The target is the Hpt domain-containing protein from Treponema sp.

Target sequence: MTIRECYEKSGEDFNEVYERLLSEDRIIRFAIKFFETPEFSELEKALEEKNADAAFRAAHTFKGNALSMGFLVLAQKVSDIVELLRPRPSAEPGLDEALALFKDFKTEYERIKDIFQELQ

Starting antibody Fv, numbered sequentially along each chain: VH: QVQLEQSGAEVKKPGSSVKVSCKASGPTSDDYIISWVRQAPGQGLEWMGRIDPETDITNYAQKFQGRVTFTADKSTATSYMELRSLKSEDTAVYYCARTPIDPTKTGIYVWGLGTTVTVSS VL: DIVMTQSPLSLPVIPGEPASISCRSSQSLLSSNGYNYLDWYLQKPGQSPQLLIYLASNRDSGVPDRFSGSGSGTDFTLTISRVEAEDVGVYYCLQNNPSRPSTFGGGTKLEIK

Co-folded model of the target and the binder:
């Protein structure tokens, strides 16, 4: 599957990403790196350990990377988790709610990852 | 730390061309954009365009379409701006600047010291 | 090309007091990815420009936290909470979406009264 076909099968806008990153080869390199970096597993681990600070940082970094790669559905799902975990002076982090949302987020992440494993 | 070294000052006659060089020293990333910005005496910054040295894709400000050409040589980490059919209004300091292509960070944060181009008859 | 309009053109301030600079674009700078592609730069006298803010609200490394950026769409503000003598110079906004030609604002000269 080509990089364009991977984006199309994912339901994301390849042309928008291409206009920003300017090269299919660059998009391929960044997509491979996106699925190799540890932020997904770090978020999962931090939520299991109930470490709100580590979970927030992992989720926030993941969101930025997803937006930059044009994975907008994935970015929205993790954005909901980011807002539940954001440090606030007047409220405790919503760890239980974030863990509940994580299930749907994980499903979407694995769907996209499986599609991009057919890249080559 | 990346630094940008620009070629020296130029004095040109109207109707001629100028070619300014911009050489990167230090760690050279494969994923960066070179921008060209000029500033006439006592005036504001004017964005001229950008080039992606990996792909040679350029974007030029409409004002400069047809008069400017950007090129890049990855093997020497050097970029060039050529401005043709010079007029007195082209008297300015010409900056090259560099932006990494980083999905999470944008902005032009490495700037050359500028090259003064004077166009006079 | 997108037109960027800054105001004021000149901003005299007393050290220790706040300052605000406005930047308005002829089209929305909000992309479908949720980012506003708007930068702020400072050019101190005799120097090359330096980045202060990118993506409307993110401070570049080493920029003091008295500088903040805000706004979305077509209206953006750079705020300096307490002006210091070293802040003098000309401030520029830049529309900087990588997919299209970029455009500088006309500049705002910040001066000490």
């Amino acid at each position: 599957m080509t990089i364009r076909e991977c984006y199309e099968k994912s339901g994301e806008d390849f042309n928008e990403v291409y206009e920003r990153l300017l090269s299919e080869d660059r998009i391929i390199r960044f997509a491979i790196k996106f699925f190799e970096t540890p932020e997904f597993s770090e978020l999962e681990k931090a939520l299991e350990e109930k470490n709100a600070d580590a979970a927030f940082r992992a989720a926030h970094t993941f969101k930025g990377n997803a937006l930059s790669m044009g994975f907008l559905v994935l970015a929205q799902k993790v954005s909901d988790i980011v807002e539940l975990l954001r440090p606030r002076p007047s409220a405790e982090p919503g760890l239980d709610e974030a863990l509940a949302l994580f299930k749907d987020f994980k499903t979407e992440y694995e769907r996209i990852k499986d599609i991009f494993q057919e890249l080559q | 730390q990346v630094q940008l070294e620009q070629s020296g000052a130029e004095v040109k006659k109207p109707g001629s061309s100028v070619k300014v060089s911009c050489k990167a020293s230090g760690p050279t990333s494969d994923d960066y954009i070179i921008s060209w910005v000029r500033q006439a005496p006592g005036q504001g910054l004017e964005w001229m365009g950008r080039i992606d040295p990996e792909t040679d894709i350029t974007n030029y400000a409409q004002k400069f379409q047809g008069r400017v050409t950007f090129t890049a040589d990855k093997s020497t980490a050097t970029s060039y701006m050529e401005l043709r059919s010079l007029k007195s209004e082209d008297t300015a300091v010409y900056y090259c600047a560099r932006t990494p292509i980083d999905p999470t960070k944008t902005g032009i944060y490495v700037w050359g010291l500028g090259t003064t181009v004077t166009v006079s008859s | 090309d997108i037109v960027m309009t800054q105001s004021p053109l000149s901003l005299p301030v007393i050290p220790g007091e706040p300052a605000s600079i406005s930047c308005r674009s002829s089209q929305s700078l909000l992309s479908s990815n949720g980012y506003n592609y708007l930068d702020w730069y400072l050019q101190k006298p005799g120097q090359s420009p330096q980045l202060l803010i990118y993506l409307a609200s993110n401070r570049d490394s080493g920029v003091p936290d008295r500088f903040s950026g805000s706004g979305s769409g077509t209206d953006f503000t750079l705020t300096i909470s307490r002006v210091e003598a070293e802040d003098v110079g000309v401030y520029y906004c830049l529309q900087n979406n990588p997919s299209r030609p970029s455009t500088f604002g006309g500049g705002t000269k910040l001066e000490i009264k």

All structures and binding effects described here are computed estimates that await experimental confirmation.

The first step combines light-chain N33Y and Y37H, and the mutant is classified as reducing predicted affinity. Light-chain Y33 rests against target E16 and R20, which the asparagine only grazes, while light-chain H37 gives up the tyrosine's marginal contact with target R20. Packing also disappears between heavy-chain I57 and target L22 and between light-chain P98 and target R20. These losses may outweigh new contacts from the third heavy-chain loop, and the starting design remains the current lead.

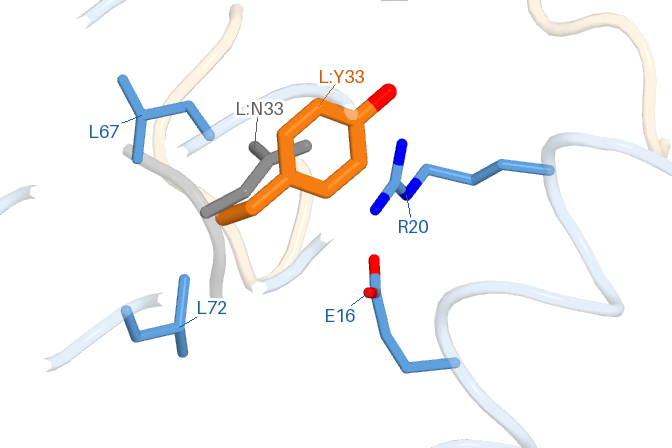
Light-chain N33Y, with the old side chain in gray, the new one in orange, and target E16, R20, L67 and L72 in blue. The close-ups each come from a single predicted structure, whose polar contacts are dashed; the text goes by what most predictions agree on, which may be fewer bonds.

With heavy-chain E54L and light-chain N33D, the binder is predicted to grip the target less well than the current lead. Heavy-chain E54 hydrogen-bonds to target S23 and forms salt bridges with target R26 and R29, whereas leucine merely brushes R26. Light-chain D33 gains packing against target L67, which apparently does not offset the lost polar interactions. Neither mutation is kept.

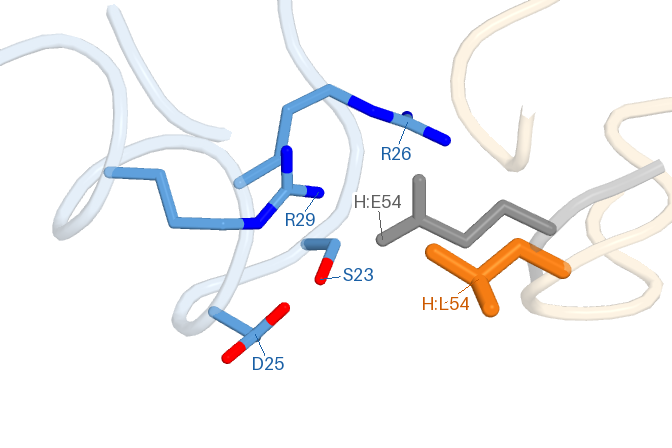
Heavy-chain E54L beside target S23, D25, R26 and R29.

Following heavy-chain D52L and I101Y with light-chain S32F, the complex shows greatly impaired binding in the prediction. In the current lead, heavy-chain D52 lies against target L22 and pairs with target R26, which heavy-chain I101 also touches; light-chain S32 is peripheral. The variant cannot be placed reliably, so its contacts are unknown. Removing a charge partner while adding bulk near the arginine is a plausible cause, and the set is dropped.

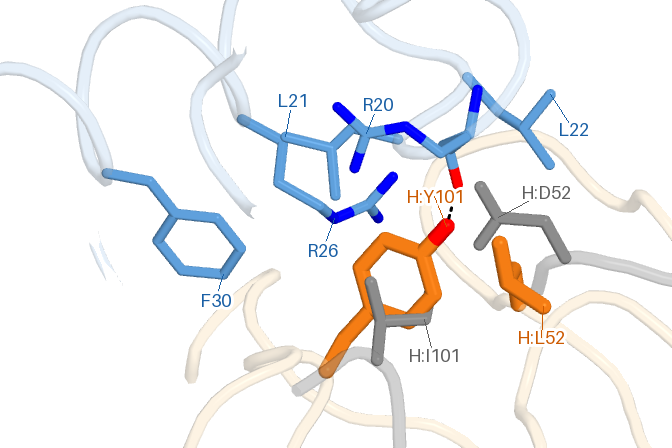
Heavy-chain I101Y and D52L with target R20, L21, L22, R26 and F30.

For the binder carrying heavy-chain T104I with light-chain Y35I and S99W, computed association is strongly disfavored relative to the current lead. The original residues meet target N65, L67 and E19, respectively, so the step alters separate parts of the interface at once. No dependable bound structure emerges to show which change matters, and the lead stands.

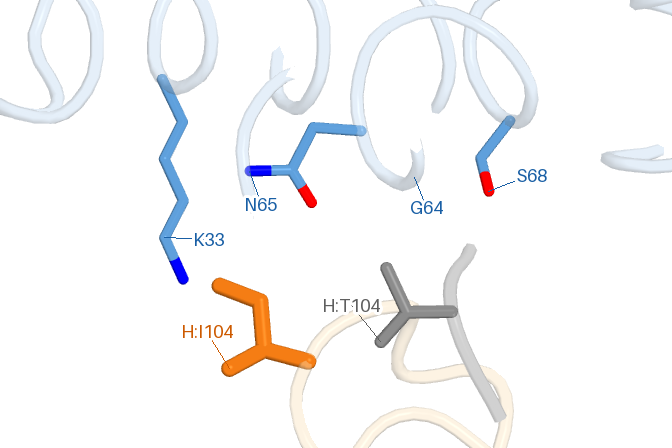
Heavy-chain T104I, overlaid on the earlier pose, near target K33, G64, N65 and S68.

The mutant with heavy-chain E54Y and T99S plus light-chain Y35H is classified as enhancing predicted affinity. Heavy-chain Y54 gives up the glutamate's salt bridges but, unlike the earlier leucine, lies against target S23 and R26 and hydrogen-bonds to target D25. Light-chain H35 preserves contact with target L67 and adds a hydrogen bond to target S68. Heavy-chain position 99 has no persistent contact in either form. Rings that combine packing with hydrogen bonding may suit these sites, although no mutation is isolated. All three enter the current lead.

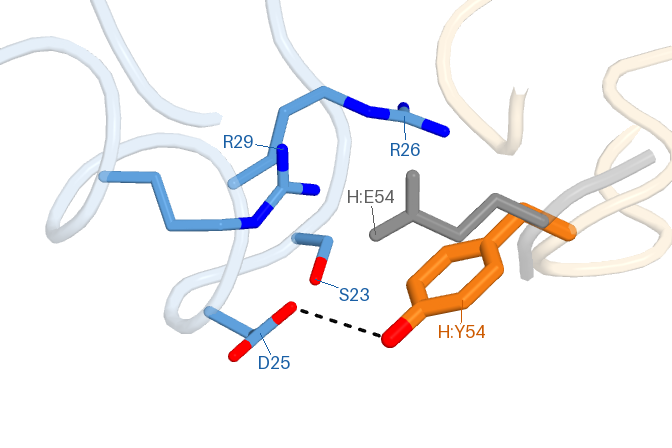
Heavy-chain E54Y beside target S23, D25, R26 and R29.

With heavy-chain K105E and light-chain N33P, the binder is expected to grip the target better still. Light-chain P33 settles against target R20 and L67, replacing the asparagine's glancing contacts. Hydrogen bonding to target S68 passes from the heavy-chain P103 backbone and light-chain H35 to heavy-chain D102 and T104. Heavy-chain position 105 makes no lasting contact before or after, so any effect of its charge reversal is presumably indirect. Both mutations are carried forward.

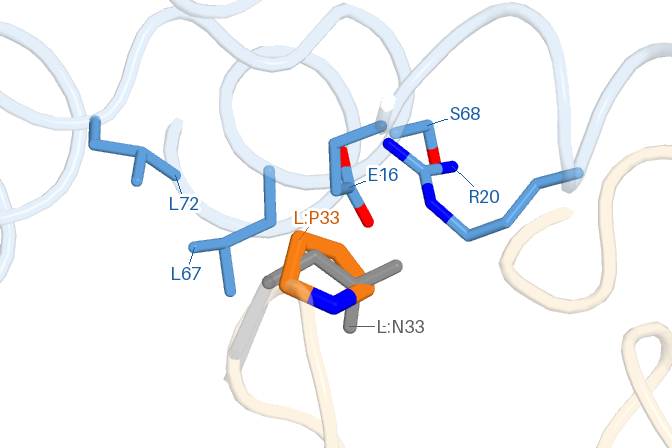
Light-chain N33P among target E16, R20, L67, S68 and L72.

Following heavy-chain T55S with light-chain P33N and H35I, modelled binding is essentially unchanged. Heavy-chain S55 has less contact with target L22, and light-chain I35 still meets target L67. Light-chain N33 trades the proline's contacts for packing against target L72 and a hydrogen bond to target E16, which light-chain S32 releases. These exchanges may balance, suggesting that the proline is replaceable in this setting. The current lead is retained.

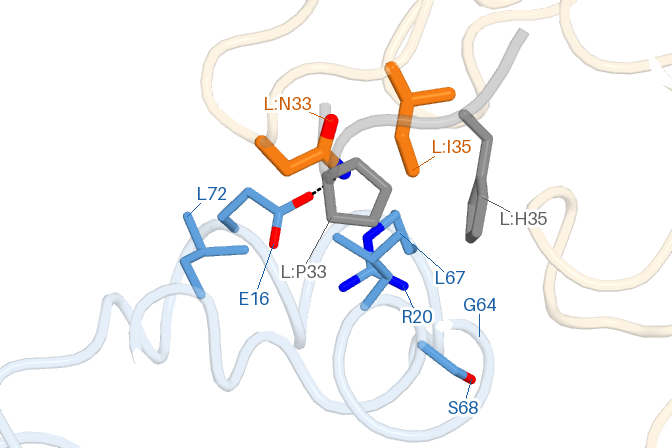
Light-chain P33N and H35I with target E16, R20, G64, L67, S68 and L72.

For the binder carrying heavy-chain D31Q and light-chain P33Q, predicted association is far less favorable than for the current lead. Heavy-chain D31 contacts target F30 and forms salt bridges with target R26 and R29, pairings that neutral glutamine cannot reproduce. The light-chain proline beside target R20 and L67 is removed too. The lost charge is a likely contributor, but the variant has no trustworthy placement to confirm this, and it is discarded.

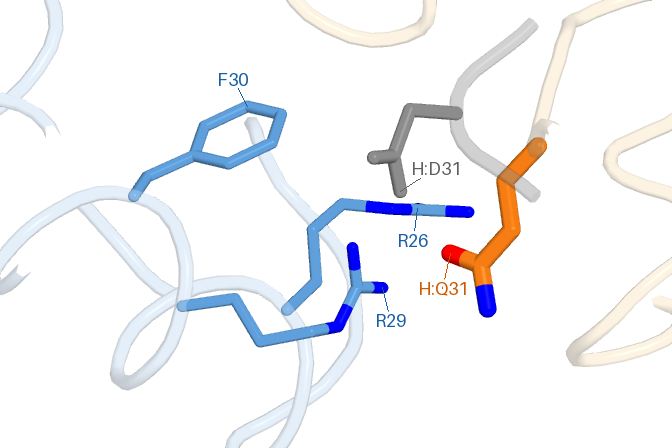
Heavy-chain D31Q, overlaid on the earlier pose, near target R26, R29 and F30.

Heavy-chain D30E and Y54W with light-chain S32R give a mutant classified computationally as affinity-reducing. Heavy-chain E30 preserves a backbone hydrogen bond with target R26, and heavy-chain W54 stays against that arginine but loses target S23. Light-chain R32 exchanges the serine's hydrogen bond to target E16 for a salt bridge with target D13. The new pairing seems insufficient compensation, and the current lead stays.

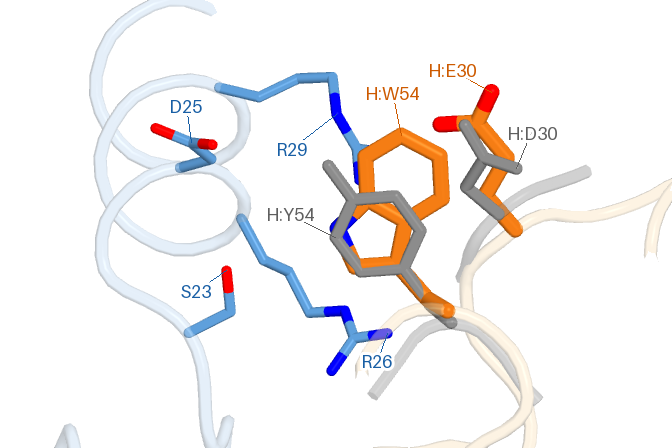
Heavy-chain Y54W and D30E beside target S23, D25, R26 and R29.

With heavy-chain T55N, I101L and T104V, the binder's predicted grip is much weaker. Heavy-chain I101 spans target L21, L22, R26 and F30, while leucine retains only R26, suggesting that shape matters on this largely nonpolar patch. Heavy-chain N55 scarcely reaches target L22. Heavy-chain V104 meets target N65 but lacks the hydroxyl for bonding to target S68, and heavy-chain D102 also loses its bond to that serine. None of the mutations is adopted.

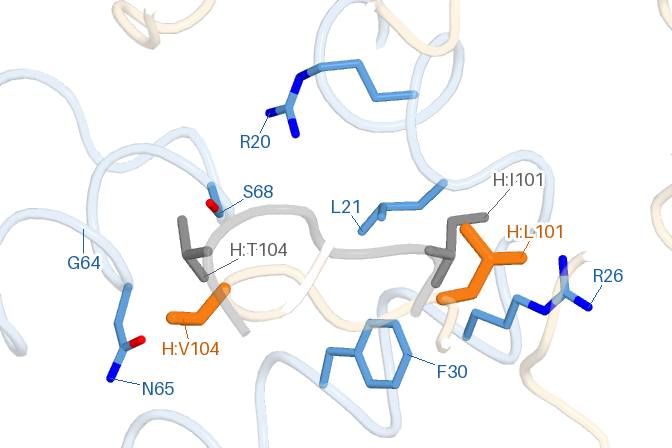
Heavy-chain I101L and T104V with target L21, R26, F30, N65 and S68.

Following heavy-chain D52I, I101A and D102G, computed binding is severely impaired. Neither I52 nor A101 in the heavy chain keeps a stable contact, removing a salt bridge to target R26 and the packing around it. Heavy-chain G102 loses the aspartate's hydrogen bond to target S68. The antibody shifts, plausibly because several anchors disappear together, and the current lead is kept.

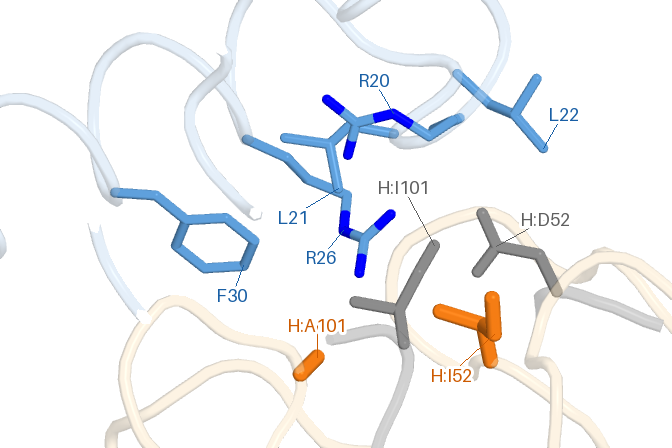
Heavy-chain I101A and D52I with target R20, L21, L22, R26 and F30.

For the binder carrying heavy-chain D31G and T55E with light-chain P33T, modelled association is heavily disfavored relative to the current lead. Heavy-chain G31 disengages, and heavy-chain E55 now pairs with target R26 and R29 in a shifted complex. Light-chain T33 contacts target E16 and E19 instead of R20 and L67. Supplying the acid from another loop appears not to restore the original fit, and the variant is set aside.

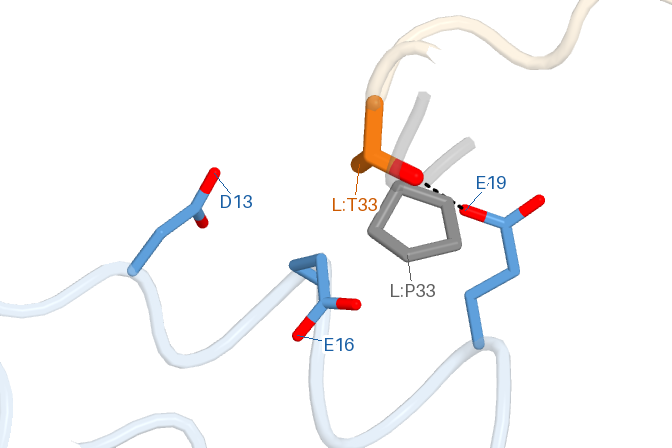
Light-chain P33T near target D13, E16 and E19, with the old binder overlaid on the new pose.

The mutant with heavy-chain T55S and T104L plus light-chain N97L is predicted to be affinity-enhancing. Heavy-chain L104 trades a hydrogen bond to target S68 for packing against target G64, where the absence of a side chain may leave room for leucine. Heavy-chain S55 only skims target L22, and light-chain position 97 remains without stable contact. Elsewhere, heavy-chain Y54 gains packing against target D25, as does light-chain P98 against target R20. Closer overall fit may explain the result, and all three mutations join the current lead.

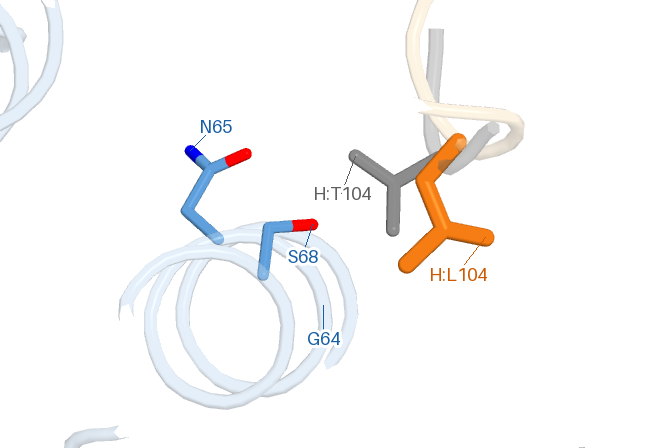
Heavy-chain T104L beside target G64, N65 and S68.

With heavy-chain D31G and S55F plus light-chain P98V, the binder is expected to hold the target far more weakly. The step removes the aspartate facing target R26 and R29, introduces a bulky ring near target L22 and replaces the proline against target R20. The bound arrangement is too uncertain to interpret, although the outcome matches the other replacements of heavy-chain D31. The current lead is unchanged.

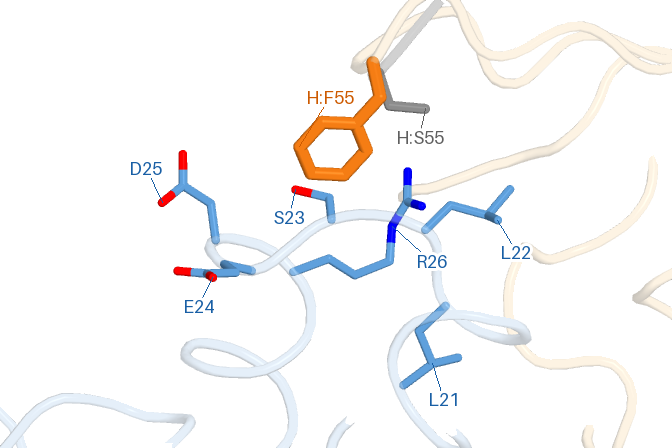
Heavy-chain S55F, overlaid on the earlier pose, near target residues L21 through R26.

Following heavy-chain D52N and light-chain P33G, predicted binding is sharply impaired. The antibody docks differently: heavy-chain N52 hydrogen-bonds to target N65 instead of engaging target L22 and R26, and light-chain G33 loses the proline's packing. Asparagine is close to aspartate in size, which points to a role for charge, though glycine's flexibility could also contribute. Neither mutation is retained.

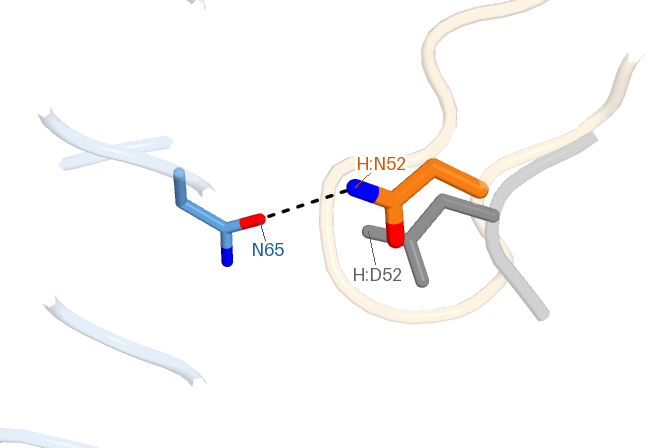
Heavy-chain D52N near target N65, with the old binder overlaid on the new pose.

The best design overall carries heavy-chain E54Y, T55S, T99S, T104L and K105E with light-chain N33P, Y35H and N97L. It is predicted to bind far better than the starting antibody, and its interface is modelled with confidence.

Final sequence: VH: QVQLEQSGAEVKKPGSSVKVSCKASGPTSDDYIISWVRQAPGQGLEWMGRIDPYSDITNYAQKFQGRVTFTADKSTATSYMELRSLKSEDTAVYYCARSPIDPLETGIYVWGLGTTVTVSS VL: DIVMTQSPLSLPVIPGEPASISCRSSQSLLSSPGHNYLDWYLQKPGQSPQLLIYLASNRDSGVPDRFSGSGSGTDFTLTISRVEAEDVGVYYCLQNLPSRPSTFGGGTKLEIK

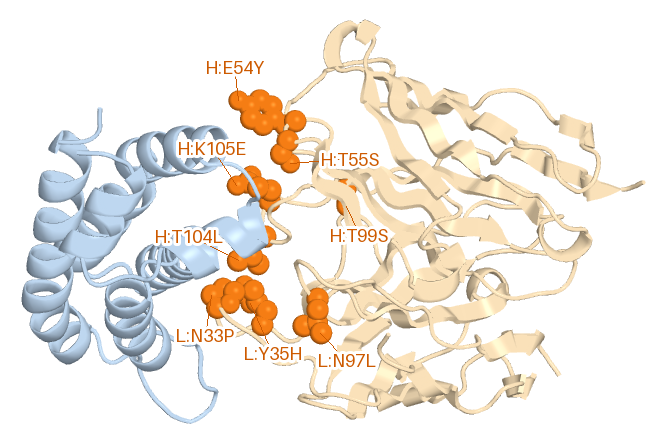
The final complex, with the target in pale blue, the binder in pale orange and side chains that differ from the start as orange spheres.

Against this target, the predictions favor a binder that surrounds target R26 with both negative charge and close packing. Heavy-chain D31 and D52 supply the charge, with D31 also reaching target R29. Isoleucine at heavy-chain 101 covers the adjoining target L21, L22 and F30, and tyrosine at heavy-chain 54 lies across target S23, D25 and R26. Farther along the interface, the favored combination offers a hydrogen-bond acceptor at heavy-chain 102 for target S68 and leucine at heavy-chain 104 over target G64. The light chain adds the small polar S32 for target E16, S99 for the backbone of target E19, and the compact P33 and P98 against target R20.

The predictions argue against neutralizing heavy-chain D31 or D52 or reshaping heavy-chain I101, since every variant doing so has much weaker computed binding. New salt bridges gained at the expense of established contacts are not rewarded either. Because all mutations are made in groups, these preferences for individual positions remain inferences.